Reading a nanobody interface with a DUF3846 protein, swap by swap

A phenylalanine on one of the target's strands lies against the nanobody's CDR2 loop, in a site that mixes aromatic and aliphatic side chains with acidic ones. The target is a DUF3846 domain-containing protein from Bacillota. Every structure and outcome here is a computed prediction, and none has been tested in the laboratory.

Target sequence: MKDDNKIRVLKIEPGKMPYEKEMVNDLEGIQAEVGGFFECVYLEDGCIAVVNEEGKLNGMELNRRIGNDIIAGPFFICGDSEDGEFVSLTDVECEKYMGEFKGIPEFSGDEPEAQPRMTFISFKY

Starting nanobody: EVQLLESGGGEVQPGGSLRLSCAASGFILRRYLISWYRQAPGKQREWVSEILPGGFTRYAESVKGRFTISRDNAKNTLYLQMSSLRAEDTAVYYCAKTRFRGGELDVDHWGQGTLVTVKP

Predicted structure:
């Protein structure tokens, strides 16, 4: 099968070990994987964590820390191309992030990073 | 400071082509949903096309097959290649930085606009 529309990613769900999967690399496929509209968190090695942009606002289960943030809901990690397209992870990248996220953290929900990070600039008029 | 500067508008004959540019500064263009909108005289501003992180593109039905959205990440510039232009394409064209929920209400920043006139 020609799978130009599919990429290999590392999928990370709340309460579960990370796993490799193929996903459909189109808008519908991405939204299905993260449970809604997405945003990108660019990682140190140039890979991308594709996360639900409103996961905390929508009350999704807290999943993992990335940097100074806690991500809510399912997310995946993929590669980035020079043209800004999502691409498959390499085997080395998969192994790296499998190791990084294999721990399943516990969250109380009281962490500062568990709160939505929206700034309400308009109330500052 | 986020800025979007459109250029490339002008007068063109029906069936002609134009390429619009939108030079972005103050943010990394490929990381955001970037859109083209247009507003014809006396009409509401309407969505034309968008390009998302990951390189995905969408088009309004009225322009599908005639317009192509693209970007040059090295120049931080968005393009709209317009071909087979029609009189109803006459409008001021705006580029817009939006949050990924889409729609005009999610636009963070608008450009100043560039006028495209397709002669009757």
């Amino acid at each position: 099968m020609k799978d130009d529309n599919k990429i290999r990613v590392l999928k990370i769900e709340p309460g579960k070990m990370p796993y490799e999967k193929e996903m459909v690399n189109d808008l519908e496929g991405i939204q299905a994987e993260v449970g809604g509209f997405f945003e990108c968190v660019y990682l140190e090695d140039g890979c991308i964590a594709v996360v639900n942009e409103e996961g905390k606002l929508n009350g999704m289960e807290l999943n993992r820390r990335i940097g100074n943030d806690i991500i809510a809901g399912p997310f995946f990690i993929c590669g980035d191309s020079e043209d800004g397209e999502f691409v498959s992870l390499t085997d080395v990248e998969c192994e790296k992030y499998m190791g990084e996220f294999k721990g399943i953290p516990e969250f109380s929900g009281d962490e500062p990073e568990a709160q939505p990070r929206m700034t309400f600039i308009s109330f500052k008029y | 400071e986020v800025q979007l500067l459109e250029s490339g508008g002008g007068e063109v004959q029906p069936g002609g082509s134009l390429r619009l540019s939108c030079a972005a500064s103050g943010f990394i263009l490929r990381r955001y949903l970037i859109s083209w909108y247009r507003q014809a005289p006396g009409k509401q501003r309407e969505w034309v096309s968008e390009i998302l992180p990951g390189g995905f593109t969408r088009y309004a039905e009225s322009v599908k097959g005639r317009f192509t959205i693209s970007r040059d990440n090295a120049k931080n510039t968005l393009y709209l290649q317009m071909s087979s232009l029609r009189a109803e394409d006459t409008a001021v064209y705006y580029c817009a930085k939006t949050r990924f929920r889409g729609g005009e209400l999610d636009v963070d920043h608008w450009g100043q606009g560039t006028l495209v006139t397709v002669k009757p």

Residues are numbered sequentially along each chain, not by an antibody scheme. At the start, the binder's CDR2 rests Leu52 on target Phe38, Pro53 on Cys40, and Phe56 on a patch that includes Ile30 and Phe86. In CDR3, binder Phe100 and Arg101 meet target Phe37. Each round changes the template, meaning the best design so far.

What does tyrosine in place of the binder's Phe56 do?

Result: Predicted affinity decreases, and the template stays. The phenylalanine lies against target Asn25, Asp26, Ile30 and Phe86, whereas the tyrosine variant cannot be placed reliably. Only a hydroxyl is added, and the contacts do not explain its cost.

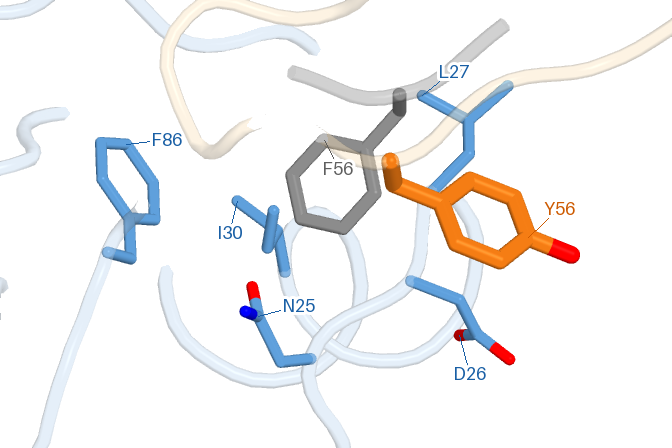
Tyrosine (orange) in place of binder Phe56 (gray), with target Asn25, Asp26, Leu27, Ile30 and Phe86 in blue. Here and below, any dashes link polar atoms that lie close in one sampled model; the discussion ignores those that don't recur across predictions.

How does tyrosine fare in place of Leu52, also in CDR2?

Result: The swap is predicted to improve binding and joins the template. Leucine touches target Phe38, while tyrosine keeps that contact and also reaches Leu27. The larger ring plausibly covers more of this hydrophobic surface, although the binder's pose shifts too, so the gain may not be purely local.

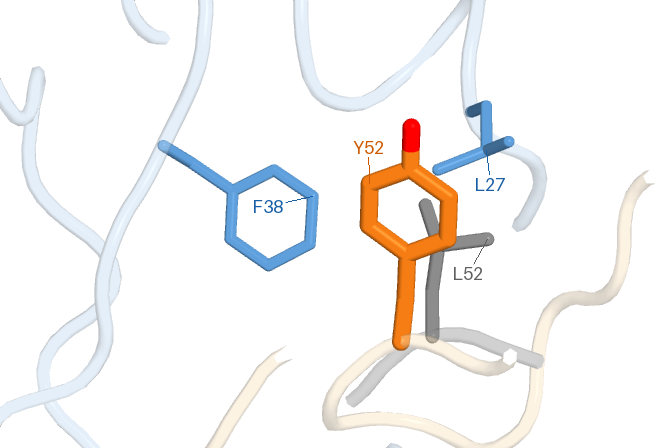
Tyrosine in place of binder Leu52, beside target Leu27 and Phe38.

What happens with arginine in place of binder Phe56, together with methionine in place of Arg99 in CDR3?

Result: Predicted affinity decreases sharply, and neither swap is kept. In the template, Phe56 now touches target Leu27 as well as its earlier partners, and Arg99 grazes target Ser122. The variant has no dependable pose. A charge may suit the patch around Ile30 poorly, but this round cannot separate the two swaps.

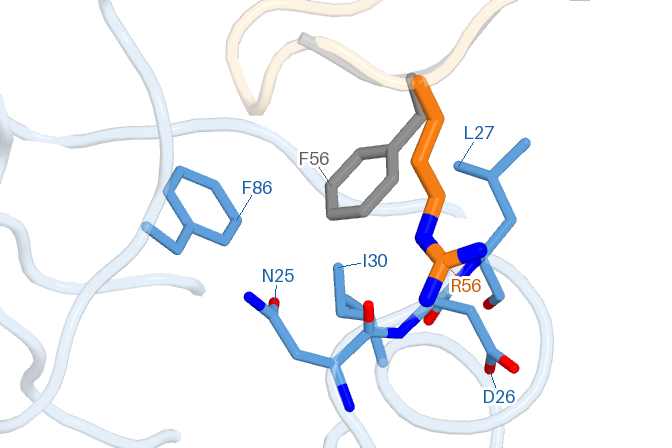
Arginine in place of binder Phe56, overlaid on the earlier pose near target Leu27, Ile30 and Phe86.

With Tyr52 present, what comes of tyrosine in place of binder Phe56?

Result: It is predicted to be very damaging and is dropped. The phenylalanine's fit against the target patch from Asn25 to Ile30, with Phe86, again gives way to an uncertain placement.

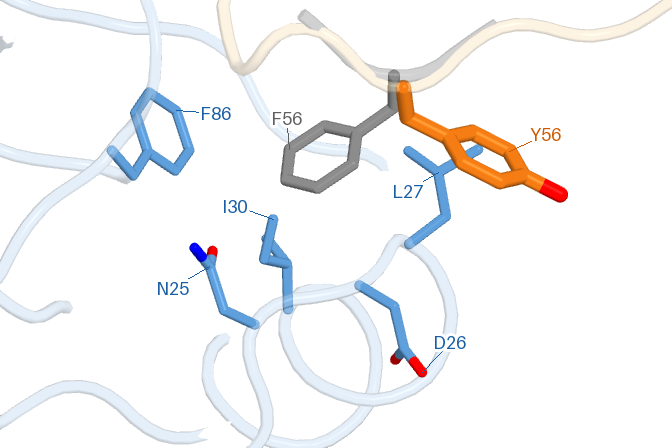
Tyrosine in place of binder Phe56, laid onto the earlier pose beside target Asn25, Ile30 and Phe86.

What about serine in place of Gly54 in the binder's CDR2?

Result: A large decrease in predicted affinity leaves glycine in the template. Gly54 makes a backbone-to-backbone hydrogen bond with target Gly84, and the serine variant finds no clear pose. Glycine permits tight turns and close approaches, so even a small side chain may disturb this pairing.

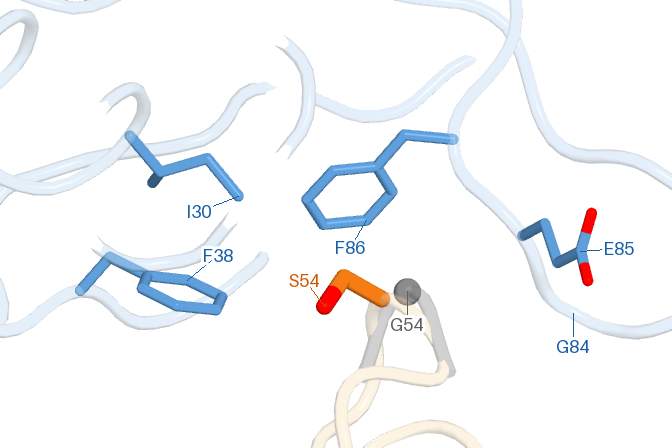
Serine in place of binder Gly54, superimposed on the earlier pose near target Gly84, Glu85 and Phe86.

What does methionine in place of binder Arg99 do on its own?

Result: It is predicted to impair binding severely, so arginine stays. Arg99 only brushes target Ser122, yet without it the complex is no longer modelled with confidence. So light a contact does not explain the loss. The arginine might support the shape of CDR3 or complement the site's negative charge.

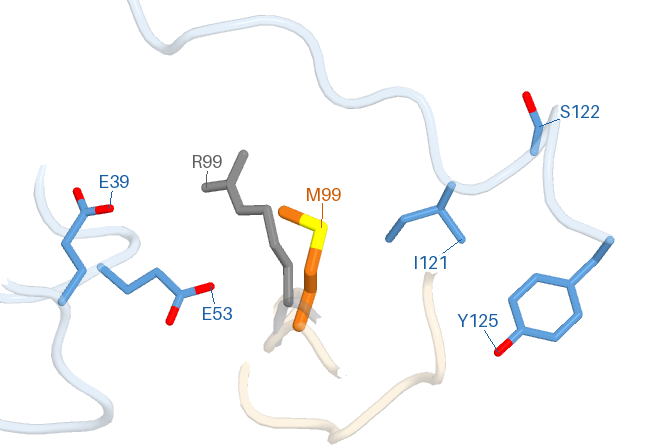
Methionine in place of binder Arg99, with target Glu39, Glu53 and Ser122.

How does the binder fare with tyrosine in place of Phe56 and histidine in place of Phe100?

Result: Predicted affinity increases, and both swaps enter the template. Tyr56 keeps the phenylalanine's packing and adds a hydrogen bond to target Asn25. In CDR3, Phe100 leans on target Glu53, whereas His100 lies against Phe37 and makes a backbone hydrogen bond to Glu53.

Tyr56 alone is predicted to be very damaging on the same template, so the histidine makes the difference between those variants. A smaller, polar ring may sit more comfortably where an aromatic residue meets an acidic one.

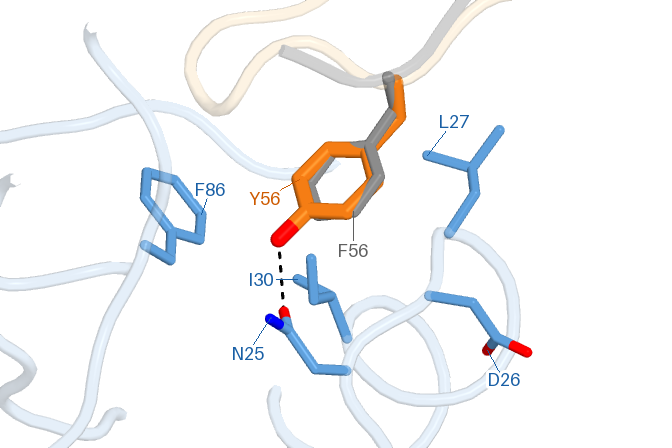
Tyrosine in place of binder Phe56, among target Asn25, Asp26, Leu27, Ile30 and Phe86.

What follows from tryptophan in place of Pro53 in CDR2?

Result: This swap is predicted to be highly damaging and is discarded. Proline nestles against target Phe38 and Cys40, but no trustworthy pose emerges with tryptophan. Its bulk may not fit, and the loop may also miss proline's restraint on the backbone.

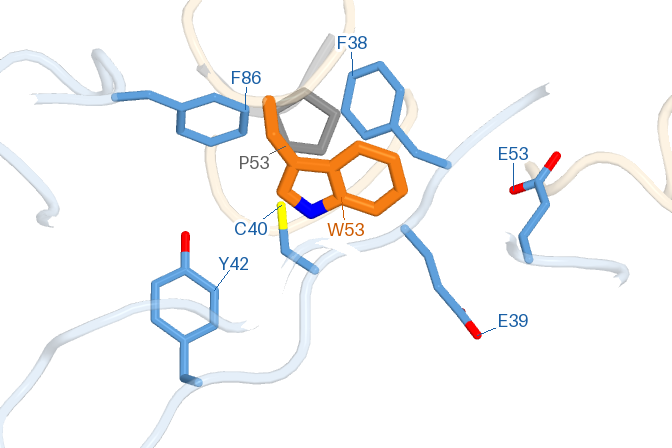
Tryptophan in place of binder Pro53, near target Phe38, Cys40 and Tyr42.

And valine in place of Asp106, in the binder's CDR3?

Result: The swap is predicted to be advantageous and is carried forward. Aspartate has no consistent contact with the target, while valine just reaches target Tyr125. That touch hardly accounts for the gain. Removing a negative charge near an acidic target may help, as may a change in how the loop sits.

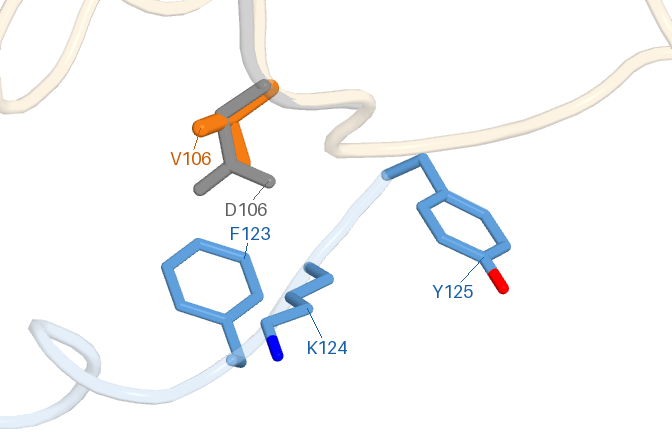
Valine in place of binder Asp106, with target Phe123, Lys124 and Tyr125.

What if phenylalanine now returns in place of binder Tyr56?

Result: The reversal is predicted to be tolerated, with essentially no change, and the template keeps tyrosine. The hydrogen bond to target Asn25 disappears while all the ring's packing remains. This suggests that the ring matters more than the hydroxyl, and it supports His100 as the main source of the earlier paired gain.

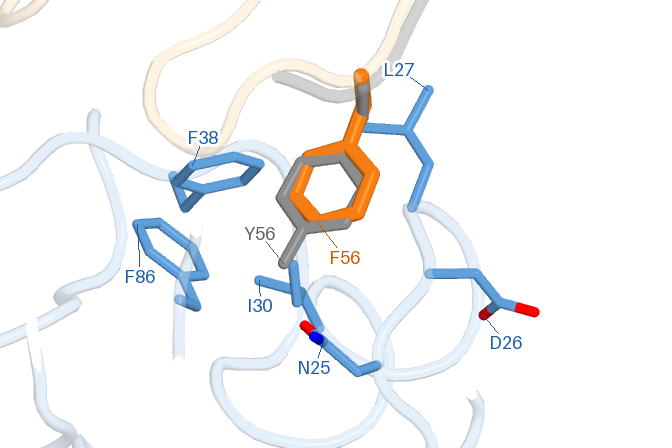
Phenylalanine in place of binder Tyr56, beside target Asn25, Leu27, Ile30 and Phe86.

What is the effect of phenylalanine in place of Arg101 in CDR3?

Result: Predicted affinity decreases steeply, and the template is unchanged. Arg101 by now rests on target Leu57, and the variant has no convincing placement. A leucine neighbor might seem to invite a hydrophobic ring, but arginine offers a flexible chain and a positive charge, either of which could matter here.

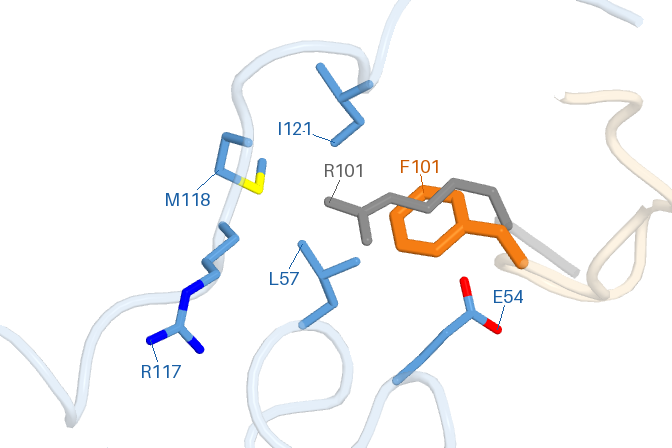
Phenylalanine in place of binder Arg101, overlaid on the earlier pose near target Glu54, Leu57 and Met118.

How does arginine do in place of binder Tyr52?

Result: Binding is predicted to be badly impaired, so tyrosine remains. Its ring spans target Leu27 and Phe38, while the arginine variant cannot be positioned with confidence. Both leucine and tyrosine pack here, which suggests that this nonpolar surface offers a charged group little in return for shedding water.

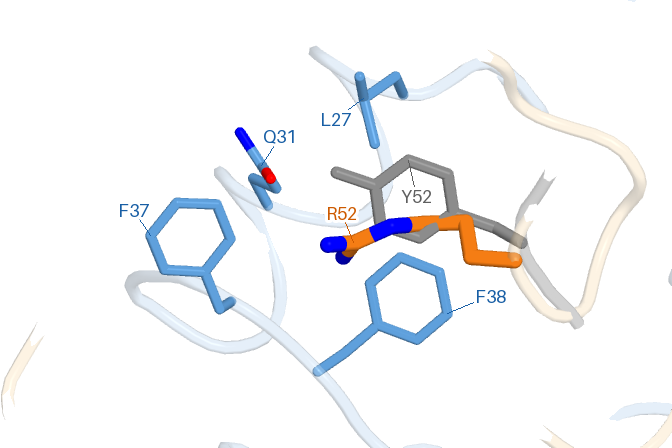
Arginine in place of binder Tyr52, with target Leu27, Gln31, Phe37 and Phe38.

What does isoleucine in place of binder Pro53 bring?

Result: It brings a large decrease in predicted affinity and is set aside. Proline's fit on target Phe38 and Cys40 is replaced by an unresolved pose. With tryptophan faring similarly, hydrophobicity alone seems insufficient, and proline's compact, rigid ring is probably what counts.

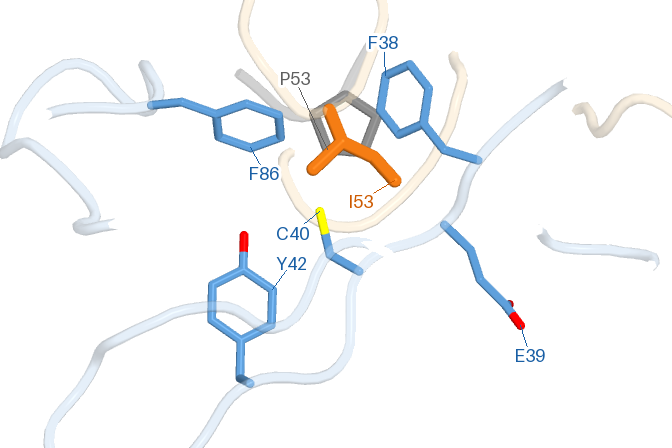
Isoleucine in place of binder Pro53, near target Phe38, Cys40 and Phe86.

What happens with lysine in place of binder Tyr56?

Result: Lysine is predicted to be strongly damaging and is not kept. Tyrosine bonds to target Asn25 and covers the patch around Leu27, Ile30 and Phe86, whereas the lysine variant yields no reliable complex. Although target Asp26 is close, a slender charged chain appears to be a poor substitute for a ring.

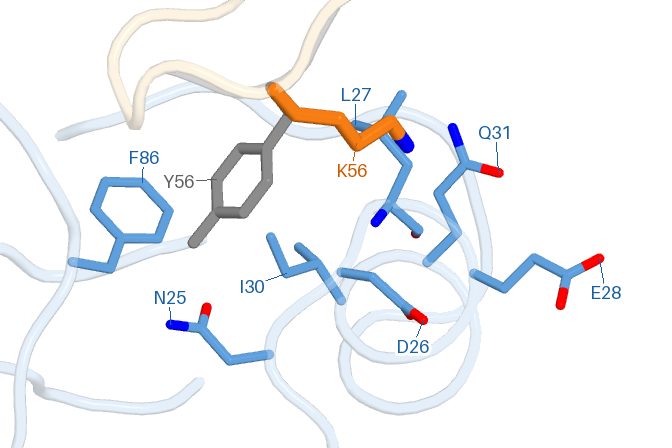
Lysine in place of binder Tyr56, laid onto the earlier pose near target Asp26, Glu28, Ile30 and Phe86.

What of threonine in place of binder Tyr56, combined with isoleucine in place of Val106?

Result: Predicted affinity decreases greatly, and the template stands. Thr56 touches only target Leu27, losing the hydrogen bond and the packing on Asn25, Asp26, Ile30 and Phe86. Ile106 loses valine's faint touch on target Tyr125. The missing ring is the likelier cause, though neither swap is tested alone.

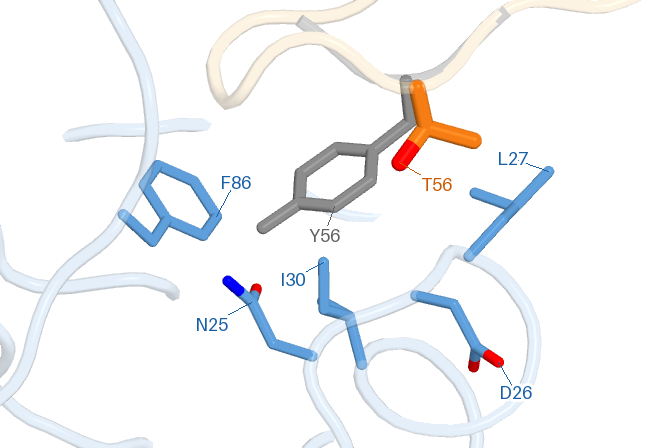
Threonine in place of binder Tyr56, with target Asn25, Asp26, Leu27, Ile30 and Phe86.

The best design overall carries tyrosine in place of Leu52, tyrosine in place of Phe56, histidine in place of Phe100 and valine in place of Asp106. Its predicted binding is far better than that of the starting nanobody, and its interface is modelled with confidence.

Final nanobody: EVQLLESGGGEVQPGGSLRLSCAASGFILRRYLISWYRQAPGKQREWVSEIYPGGYTRYAESVKGRFTISRDNAKNTLYLQMSSLRAEDTAVYYCAKTRHRGGELVVDHWGQGTLVTVKP

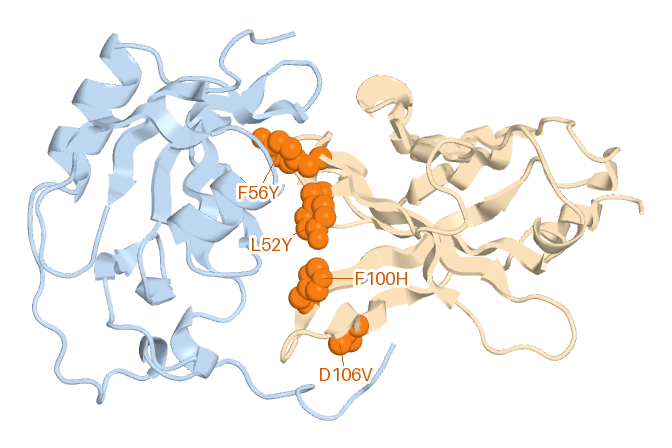
The whole final complex, with the target pale blue, the binder pale orange and the side chains that differ from the start as orange spheres.

Against this target, the predictions favor a CDR2 that presents aromatic rings from a compact turn. Binder position 52 does best with tyrosine across target Leu27 and Phe38. Position 56 calls for a ring against target Leu27, Ile30 and Phe86: phenylalanine serves, and tyrosine does so only in the designs that also carry His100. Between them, the predictions favor keeping Pro53 on target Phe38 and Cys40, and Gly54 paired with the backbone of target Gly84.

In CDR3, they favor histidine at 100 beside target Phe37 and Glu53, arginines at 99 and 101, and valine over aspartate at 106. Other modelled contacts go untested, including binder Arg30's salt bridge to target Asp80, binder Val107 on target Tyr125, and hydrogen bonds from framework Arg71 and Asn73 to the target's backbone.

The predictions argue against a positive charge at binder position 52 or 56, probably a small side chain at 56, larger residues at 53 or 54, and hydrophobic replacements for either CDR3 arginine, even one that scarcely meets the target.